# Designing a minibinder against an Actinomycetes DUF2188 protein

The binder covers a mostly polar surface of a DUF2188 domain-containing protein from Actinomycetes: a glycine-containing turn between two strands, a lysine at the start of a helix, and a loop with a leucine between two charged residues.

Target sequence: MAKGDVSTYNDDGVWKSKVEGSSRAAHAGGTKAEQQAVGKKMAQERGVEHTIRKLDGTVGEKNSYGNDPNPPRG

Starting minibinder, 72 residues: MSEAEIEREQTRIAEEGFERFDGPRRAVYMWAKREVPRRLGMSDAEFKRYEDLLEDVIARLNREWRARAAAS

Folding the sequences together gives this model.
Amino acid sequence: MAKGDVSTYNDDGVWKSKVEGSSRAAHAGGTKAEQQAVGKKMAQERGVEHTIRKLDGTVGEKNSYGNDPNPPRG
Amino acid sequence: MSEAEIEREQTRIAEEGFERFDGPRRAVYMWAKREVPRRLGMSDAEFKRYEDLLEDVIARLNREWRARAAAS
Repeated sequence: MAKGDVSTYNDDGVWKSKVEGSSRAAHAGGTKAEQQAVGKKMAQERGVEHTIRKLDGTVGEKNSYGNDPNPPRG
Repeated sequence: MSEAEIEREQTRIAEEGFERFDGPRRAVYMWAKREVPRRLGMSDAEFKRYEDLLEDVIARLNREWRARAAAS
């Protein structure tokens, strides 16, 4: 996950969205779908990738909203 | 089974997991992923359709468990 990308994950029962490289979640709360929508808006506004993680920590879904023709290039 | 019935059974199973593992541990989710399809007779494909629902069930029970612990 590149610095500046958005991730949506669960922290001790709370769904959260944060910007990679930040120490704190920018948004928290709601159901998975509700917080995933918040994280999606964050990623769209920033033109970055949005990663949604499962409770086991693995990637469940990943969506790109930037014009990065080669996401793993950096 | 209806989605409501599936959620109810997932809740019962997840509650057993919280008791088995003594709280909101990552192991509860890993255990529930095996137990739900086995007990409800779901194929892998059927379970995948309801895995996000299971995640929300476990997340909710985690918050409830922590709230009860904080109030005691």

The binder's helix 3 runs across the target's D12–W15 turn, K32 and L55, while helix 2 meets the target's L55 and D56. Every structure and outcome here comes from computation, with no measurement of binding. Each candidate is built on the best design so far, the incumbent, and compared with it.

## Helix 3 along the turn and the leucine loop

The first candidate combines A59L and R63E. Binder A59 rests on target G13, while R63 hydrogen-bonds to the G13 backbone and lies against G13 and V14. The pair is predicted to destabilize the complex greatly, and no reliable binding mode emerges. Leucine may crowd the turn, and glutamate cannot donate arginine's hydrogen bond, but either could be responsible.

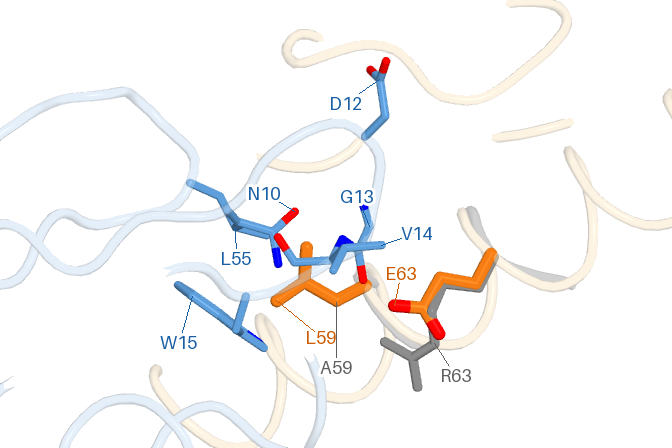
A59L and R63E near target G13 and V14, with old side chains gray, new ones orange and target residues blue. Only one of the repeated predictions is pictured each time, with dashes for its possible hydrogen bonds; some don't hold up in repeat predictions, and the text doesn't count them.

E55R reverses a charge. Binder E55 forms a salt bridge with target K32, touches K54 and L55, and hydrogen-bonds to the L55 backbone. The change is computed to be highly unfavorable, leaving the binder's placement uncertain. Arginine probably faces repulsion from the lysines, and it cannot accept a hydrogen bond as a carboxylate does.

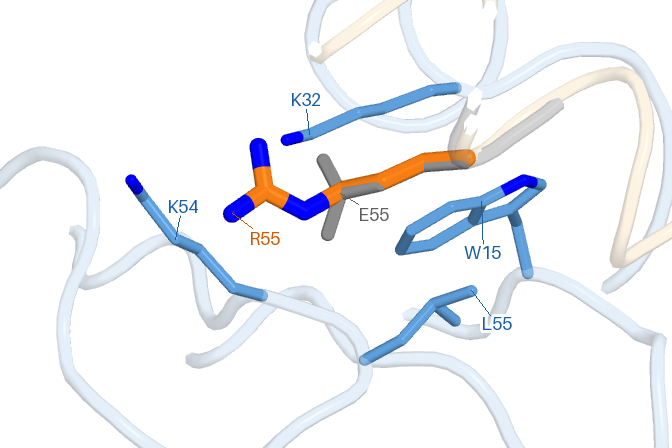
E55R with target W15, K32, K54 and L55.

Next is I58K, at a binder isoleucine that sits against target L55. It underperforms badly in silico, with no dependable docked structure. The likely cost is putting a charge where two hydrophobic side chains shield each other from water.

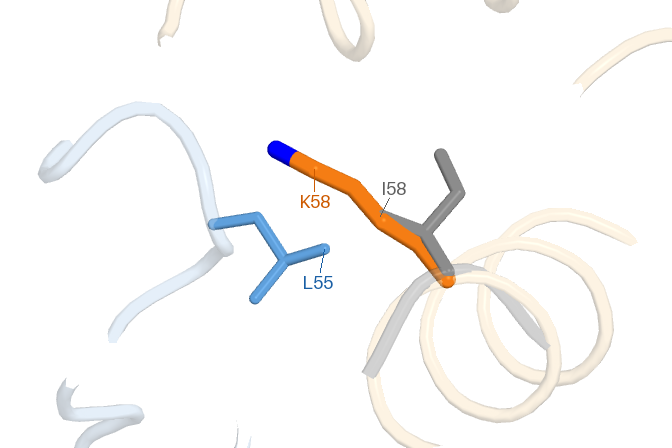
I58K beside target L55.

E55I with I58V changes both the binder's partner for target K32 and the neighboring isoleucine on L55. This is computed to be very unfavorable, and the model cannot settle on an arrangement. Isoleucine offers none of glutamate's polar bonds and valine has less reach, though their effects cannot be separated.

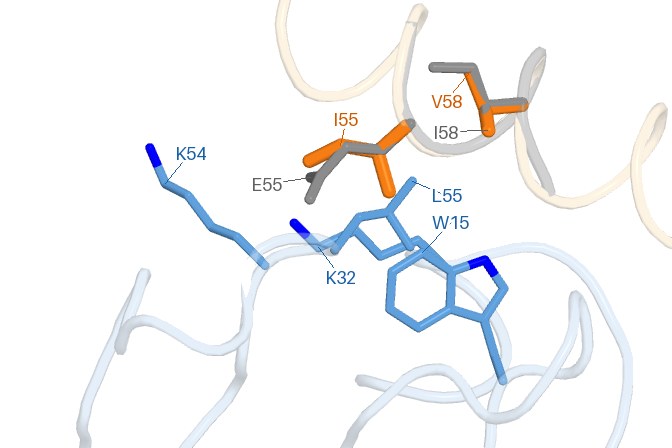
E55I and I58V with target W15, K32, K54 and L55.

E55D shortens by one methylene the binder acid that links target K32 to the L55 backbone. It is predicted to destabilize the complex severely, and no trustworthy pose results. Since the charge is preserved, reach seems to matter too: aspartate may be too short to serve both partners.

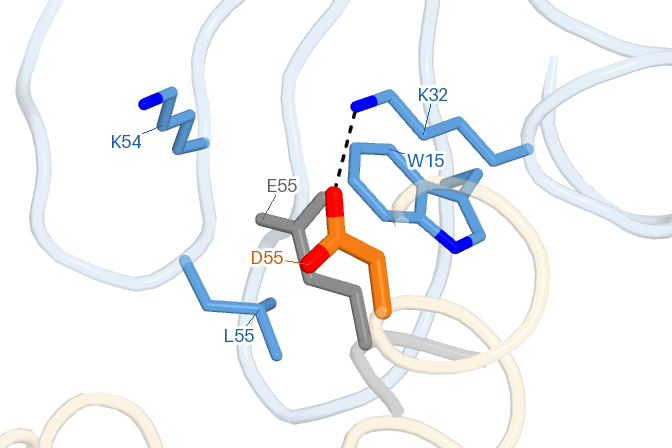
E55D among target W15, K32, K54 and L55.

## Helix 2 and the loop before it

Y29R comes paired with E55F. Binder Y29 lies on target L55 and D56, and E55 still links K32 to that loop. The candidate underperforms by a wide margin in silico, without a credible docking geometry. Losing the carboxylate could be enough, given the other changes at 55, so this says little about arginine at 29.

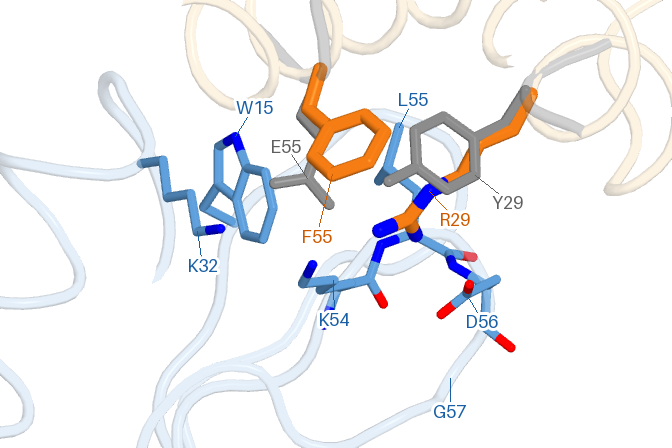
Y29R and E55F with target K32, K54, L55 and D56.

P24D replaces a proline just ahead of the binder's helix 2 that has no consistent contact with the target. The change is predicted to stabilize the complex greatly and becomes the incumbent. D24 makes no lasting contact either, but binder R25 gains a hydrogen bond to target N10, and N62 gains one to D12. The effect looks indirect. Aspartate often favors the start of a helix, and it may let helix 2 settle differently.

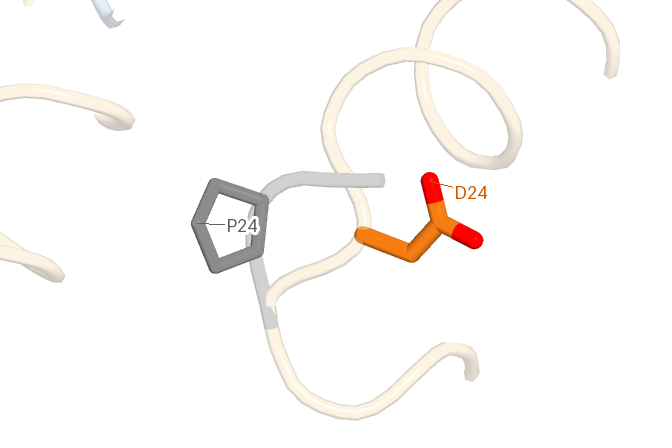
P24D, with no target residue near enough to be drawn.

## Helix 3 at the turn and the lysines

On the P24D background, R63N shortens the binder side chain that leans on target G13 and hydrogen-bonds to its backbone. It is computed to be strongly unfavorable, and the docking becomes unreliable. Asparagine can donate hydrogen bonds, but probably cannot reach the turn from here.

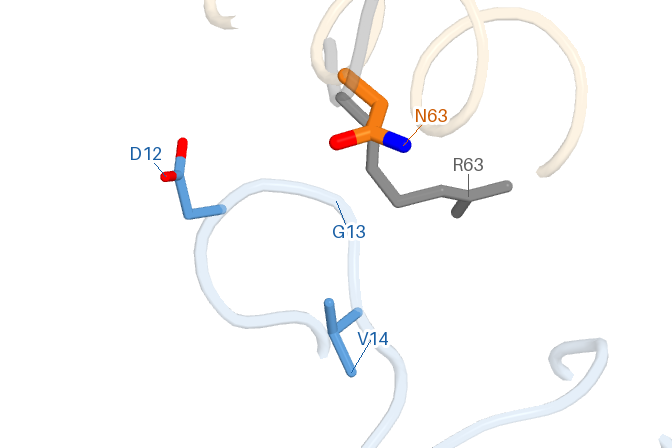
R63N near target D12, G13 and V14.

D52Q and A59Y are tried together. Binder D52 forms a salt bridge with target K32, and A59 sits against G13. The predicted destabilization is large, with no well-defined complex. Glutamine gives up the charge pair, while tyrosine adds a ring where the helix probably approaches the target backbone closely. Either might suffice.

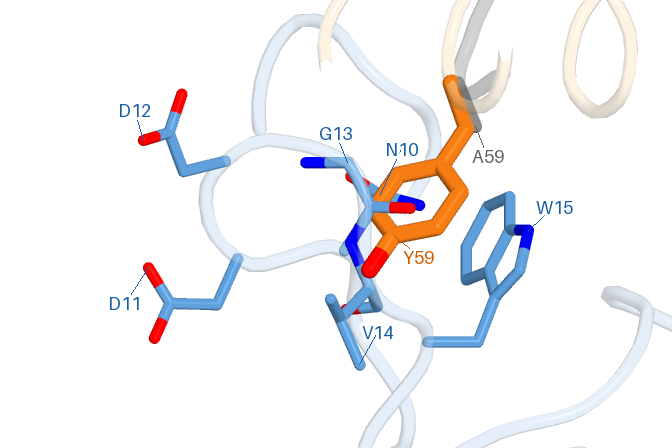
A59Y beside target D12, G13, V14 and W15.

D52E with N62Q lengthens two binder side chains. D52 pairs with target K32, while N62 hydrogen-bonds to D12 and touches G13. The candidate heavily underperforms in silico. E52 still lies against K32 but loses the salt bridge, and Q62 rests on D12 with its hydrogen bond redirected to the G13 backbone. The extra length may misplace either polar group, or both.

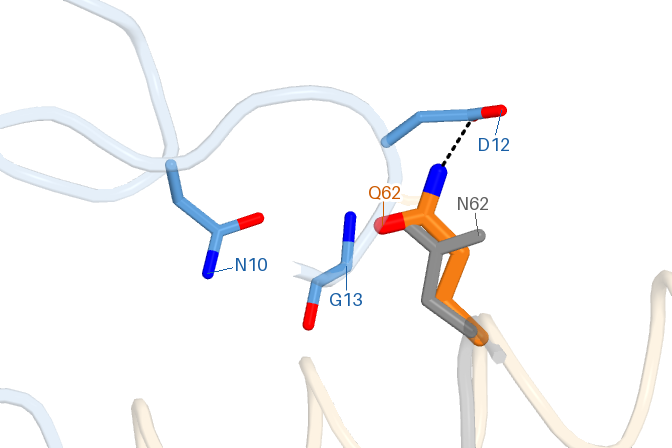
N62Q with target N10, D12 and G13.

E51N changes a binder glutamate that forms a salt bridge with target K54 in the starting design but only grazes it in the incumbent. The result is computed to be very unfavorable. N51 just brushes K32, while binder R25 loses its hydrogen bond to target N10 and N62 slips off G13. Such faint local contacts hardly explain the drop, though an acid may help at longer range near the lysines.

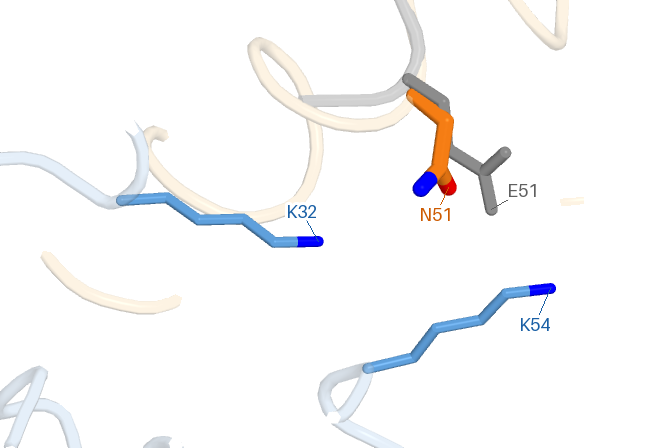
E51N near target K32 and K54.

K33L is combined with D56V. Binder K33 now sits near the like charge of target K54. Binder D56 hydrogen-bonds to target W15 and the K32 backbone, and touches T31. The pair is predicted to destabilize the complex sharply, and no convincing pose is found. Valine cannot make those hydrogen bonds, which may outweigh any relief of repulsion, but K33L is never tested alone.

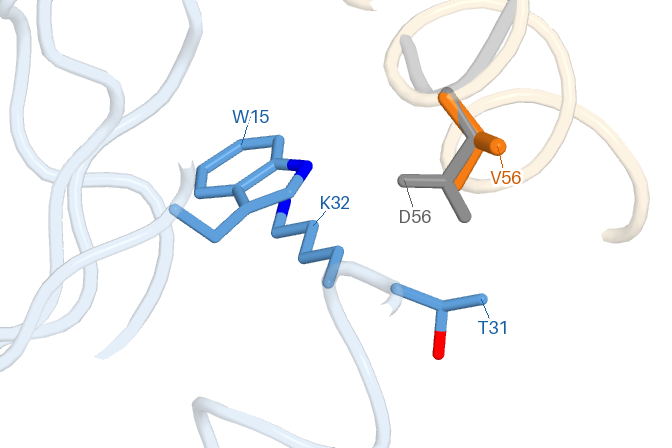
D56V with target W15, T31 and K32.

E51W and R63H alter the binder glutamate skimming target K54 and the arginine bonded to the G13 backbone. This candidate greatly underperforms in silico and cannot be placed with any certainty. Both positions also fare poorly with asparagine, so the lost charge at 51 and the shorter reach at 63 are each plausible causes.

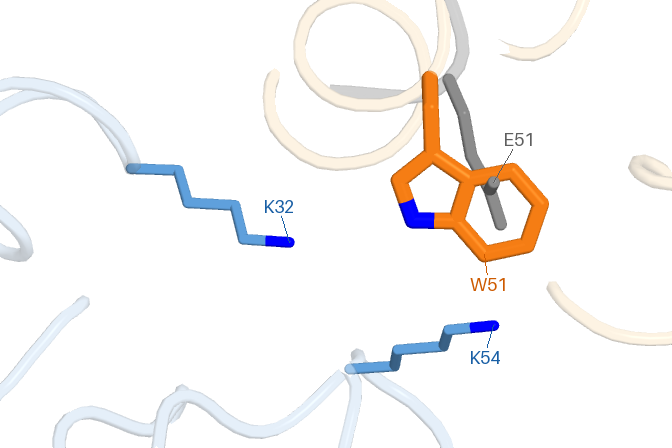
E51W near target K32 and K54.

## Helix 2 against the leucine loop

R25Q arrives with M30L. Binder R25 hydrogen-bonds to the side chain and backbone of target N10 and touches L55, while M30 rests on target D56. The pair is computed to be favorable and becomes the incumbent, keeping P24D. Q25 retains the N10 side-chain bond and the L55 contact, and trades the N10 backbone for that of G13. L30 stays on target D56, while binder N62 leaves G13. An amide both donates and accepts hydrogen bonds, which may suit this turn, and leucine is less flexible than methionine. Neither can be credited alone.

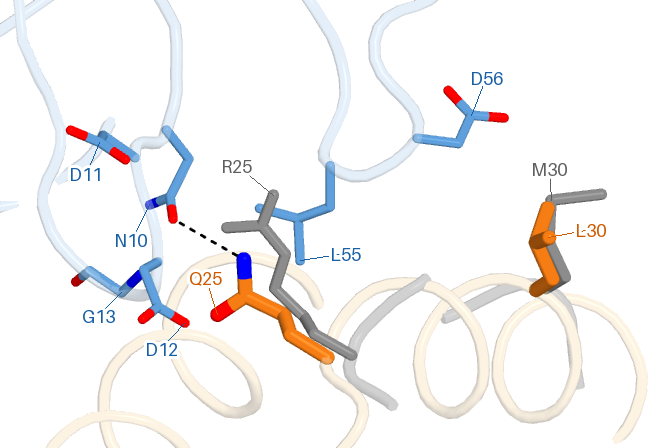
R25Q and M30L with target N10, G13, L55 and D56.

Y29R returns, now with L30Y. In the incumbent, binder Y29 spans target K54, L55 and D56, and L30 touches that same aspartate. The combination is predicted to be highly destabilizing, with no reliable structure for the complex. Arginine may cover the loop less well than a ring, or tyrosine may be too bulky at 30.

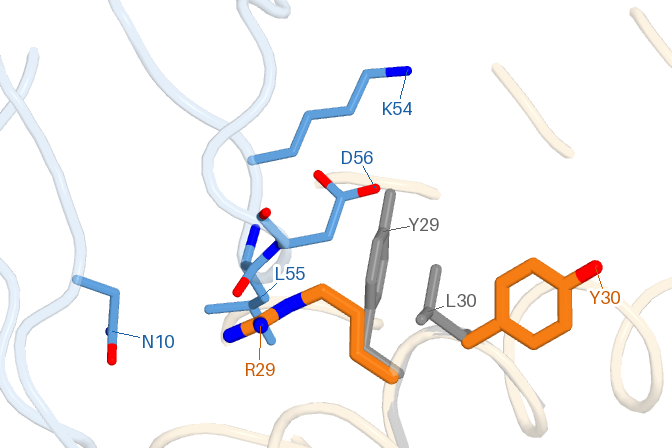
Y29R and L30Y with target K54, L55 and D56.

Y29D changes only the binder ring lying across target K54, L55 and D56. It is computed to be very unfavorable, and the binding mode is left unresolved. Aspartate presumably uncovers the leucine, and it also brings a negative charge near the target's D56.

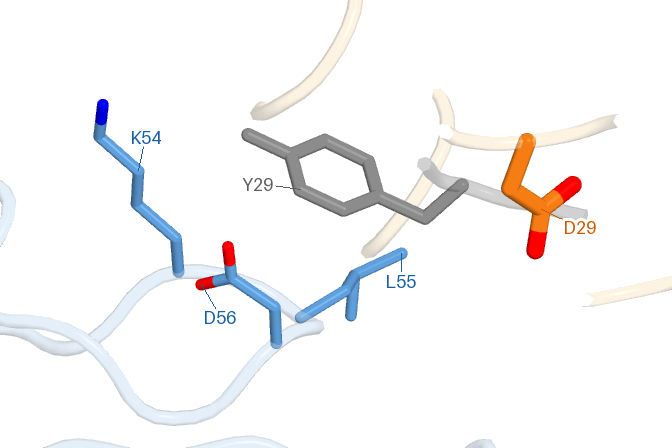
Y29D beside target K54, L55 and D56.

Y29S with I58F shrinks one binder residue on target L55 and enlarges another. The candidate underperforms severely in silico, yielding no believable pose. A ring at 58 apparently does not make up for the one removed at 29, and it may cause crowding of its own.

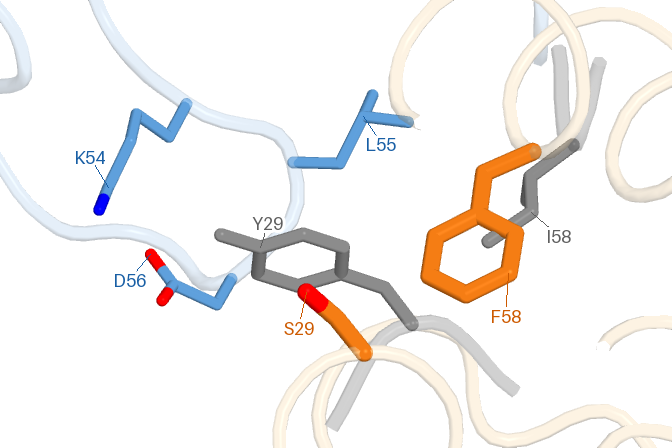
Y29S and I58F with target K54, L55 and D56.

L30P puts proline into the binder's helix 2, where leucine touches target D56. It is predicted to destabilize the complex. P30 has no persistent target contact, and binder R26 also loses target D56, although N62 regains G13. Proline lacks the backbone NH that a helix relies on, so local distortion is a likely cause.

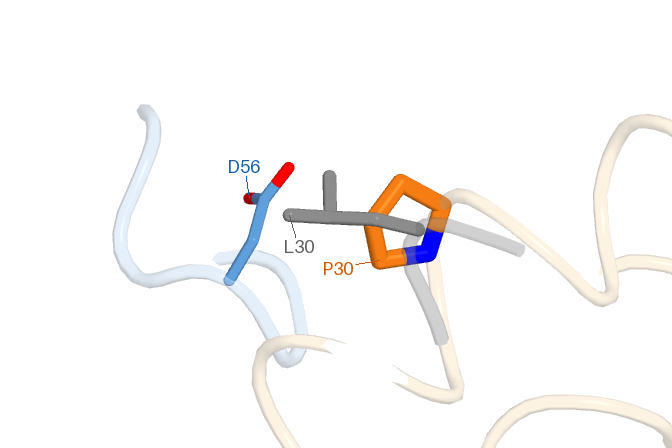
L30P near target D56.

## Helix 3 at the tryptophan

D56E lengthens the binder aspartate that hydrogen-bonds to target W15 and the K32 backbone while nestling against T31 and K32. It underperforms in silico. E56 preserves the hydrogen bonds and the T31 contact but no longer packs against K32, and binder N62 again picks up G13. The carboxylate still seems to suit the site, with the shorter side chain probably fitting more snugly.

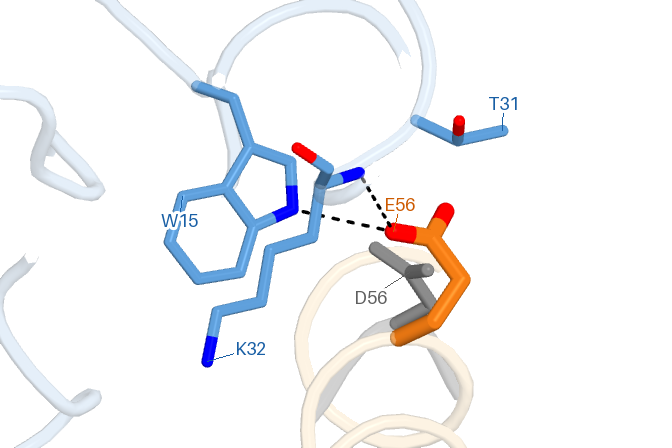
D56E with target W15, T31 and K32.

## The whole interface

The best design carries P24D, R25Q and M30L. It far outperforms the starting design in silico, and its interface is modelled with confidence.

Final sequence: MSEAEIEREQTRIAEEGFERFDGDQRAVYLWAKREVPRRLGMSDAEFKRYEDLLEDVIARLNREWRARAAAS

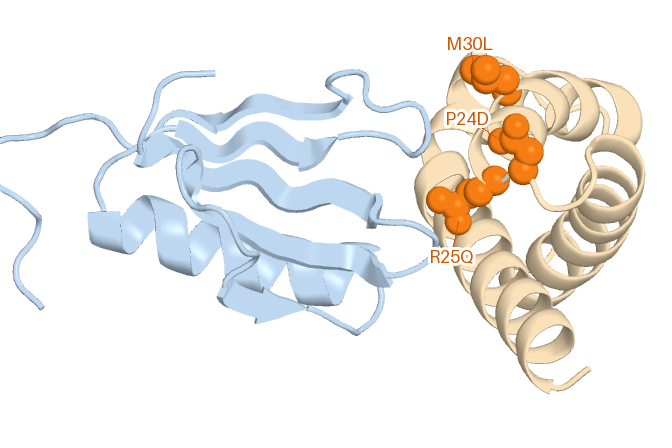
The final complex, with the target pale blue, the binder pale orange and side chains that differ from the start as orange spheres.

Around target W15, K32 and K54, the predictions favor acids of particular lengths: glutamate at binder 55 and aspartate at 56. They also favor keeping E51 and D52, though the evidence for D52 comes only from paired changes. Over target L55, they favor the hydrophobic cover of binder Y29 and I58.

Along the target's N10–G13 turn, the preferred design offers hydrogen bonds from binder Q25, N62 and the long R63, plus a salt bridge from R66 to D12, a position never varied. A small residue at 59 looks advisable, although larger ones are tried only in pairs. Aspartate is favored at 24 despite lying outside the contact surface, and leucine at 30 is favored in company with Q25.

The predictions argue against removing or resizing the acids facing the target's lysines, putting charges in place of the cover on L55, shortening R63, or introducing proline into helix 2.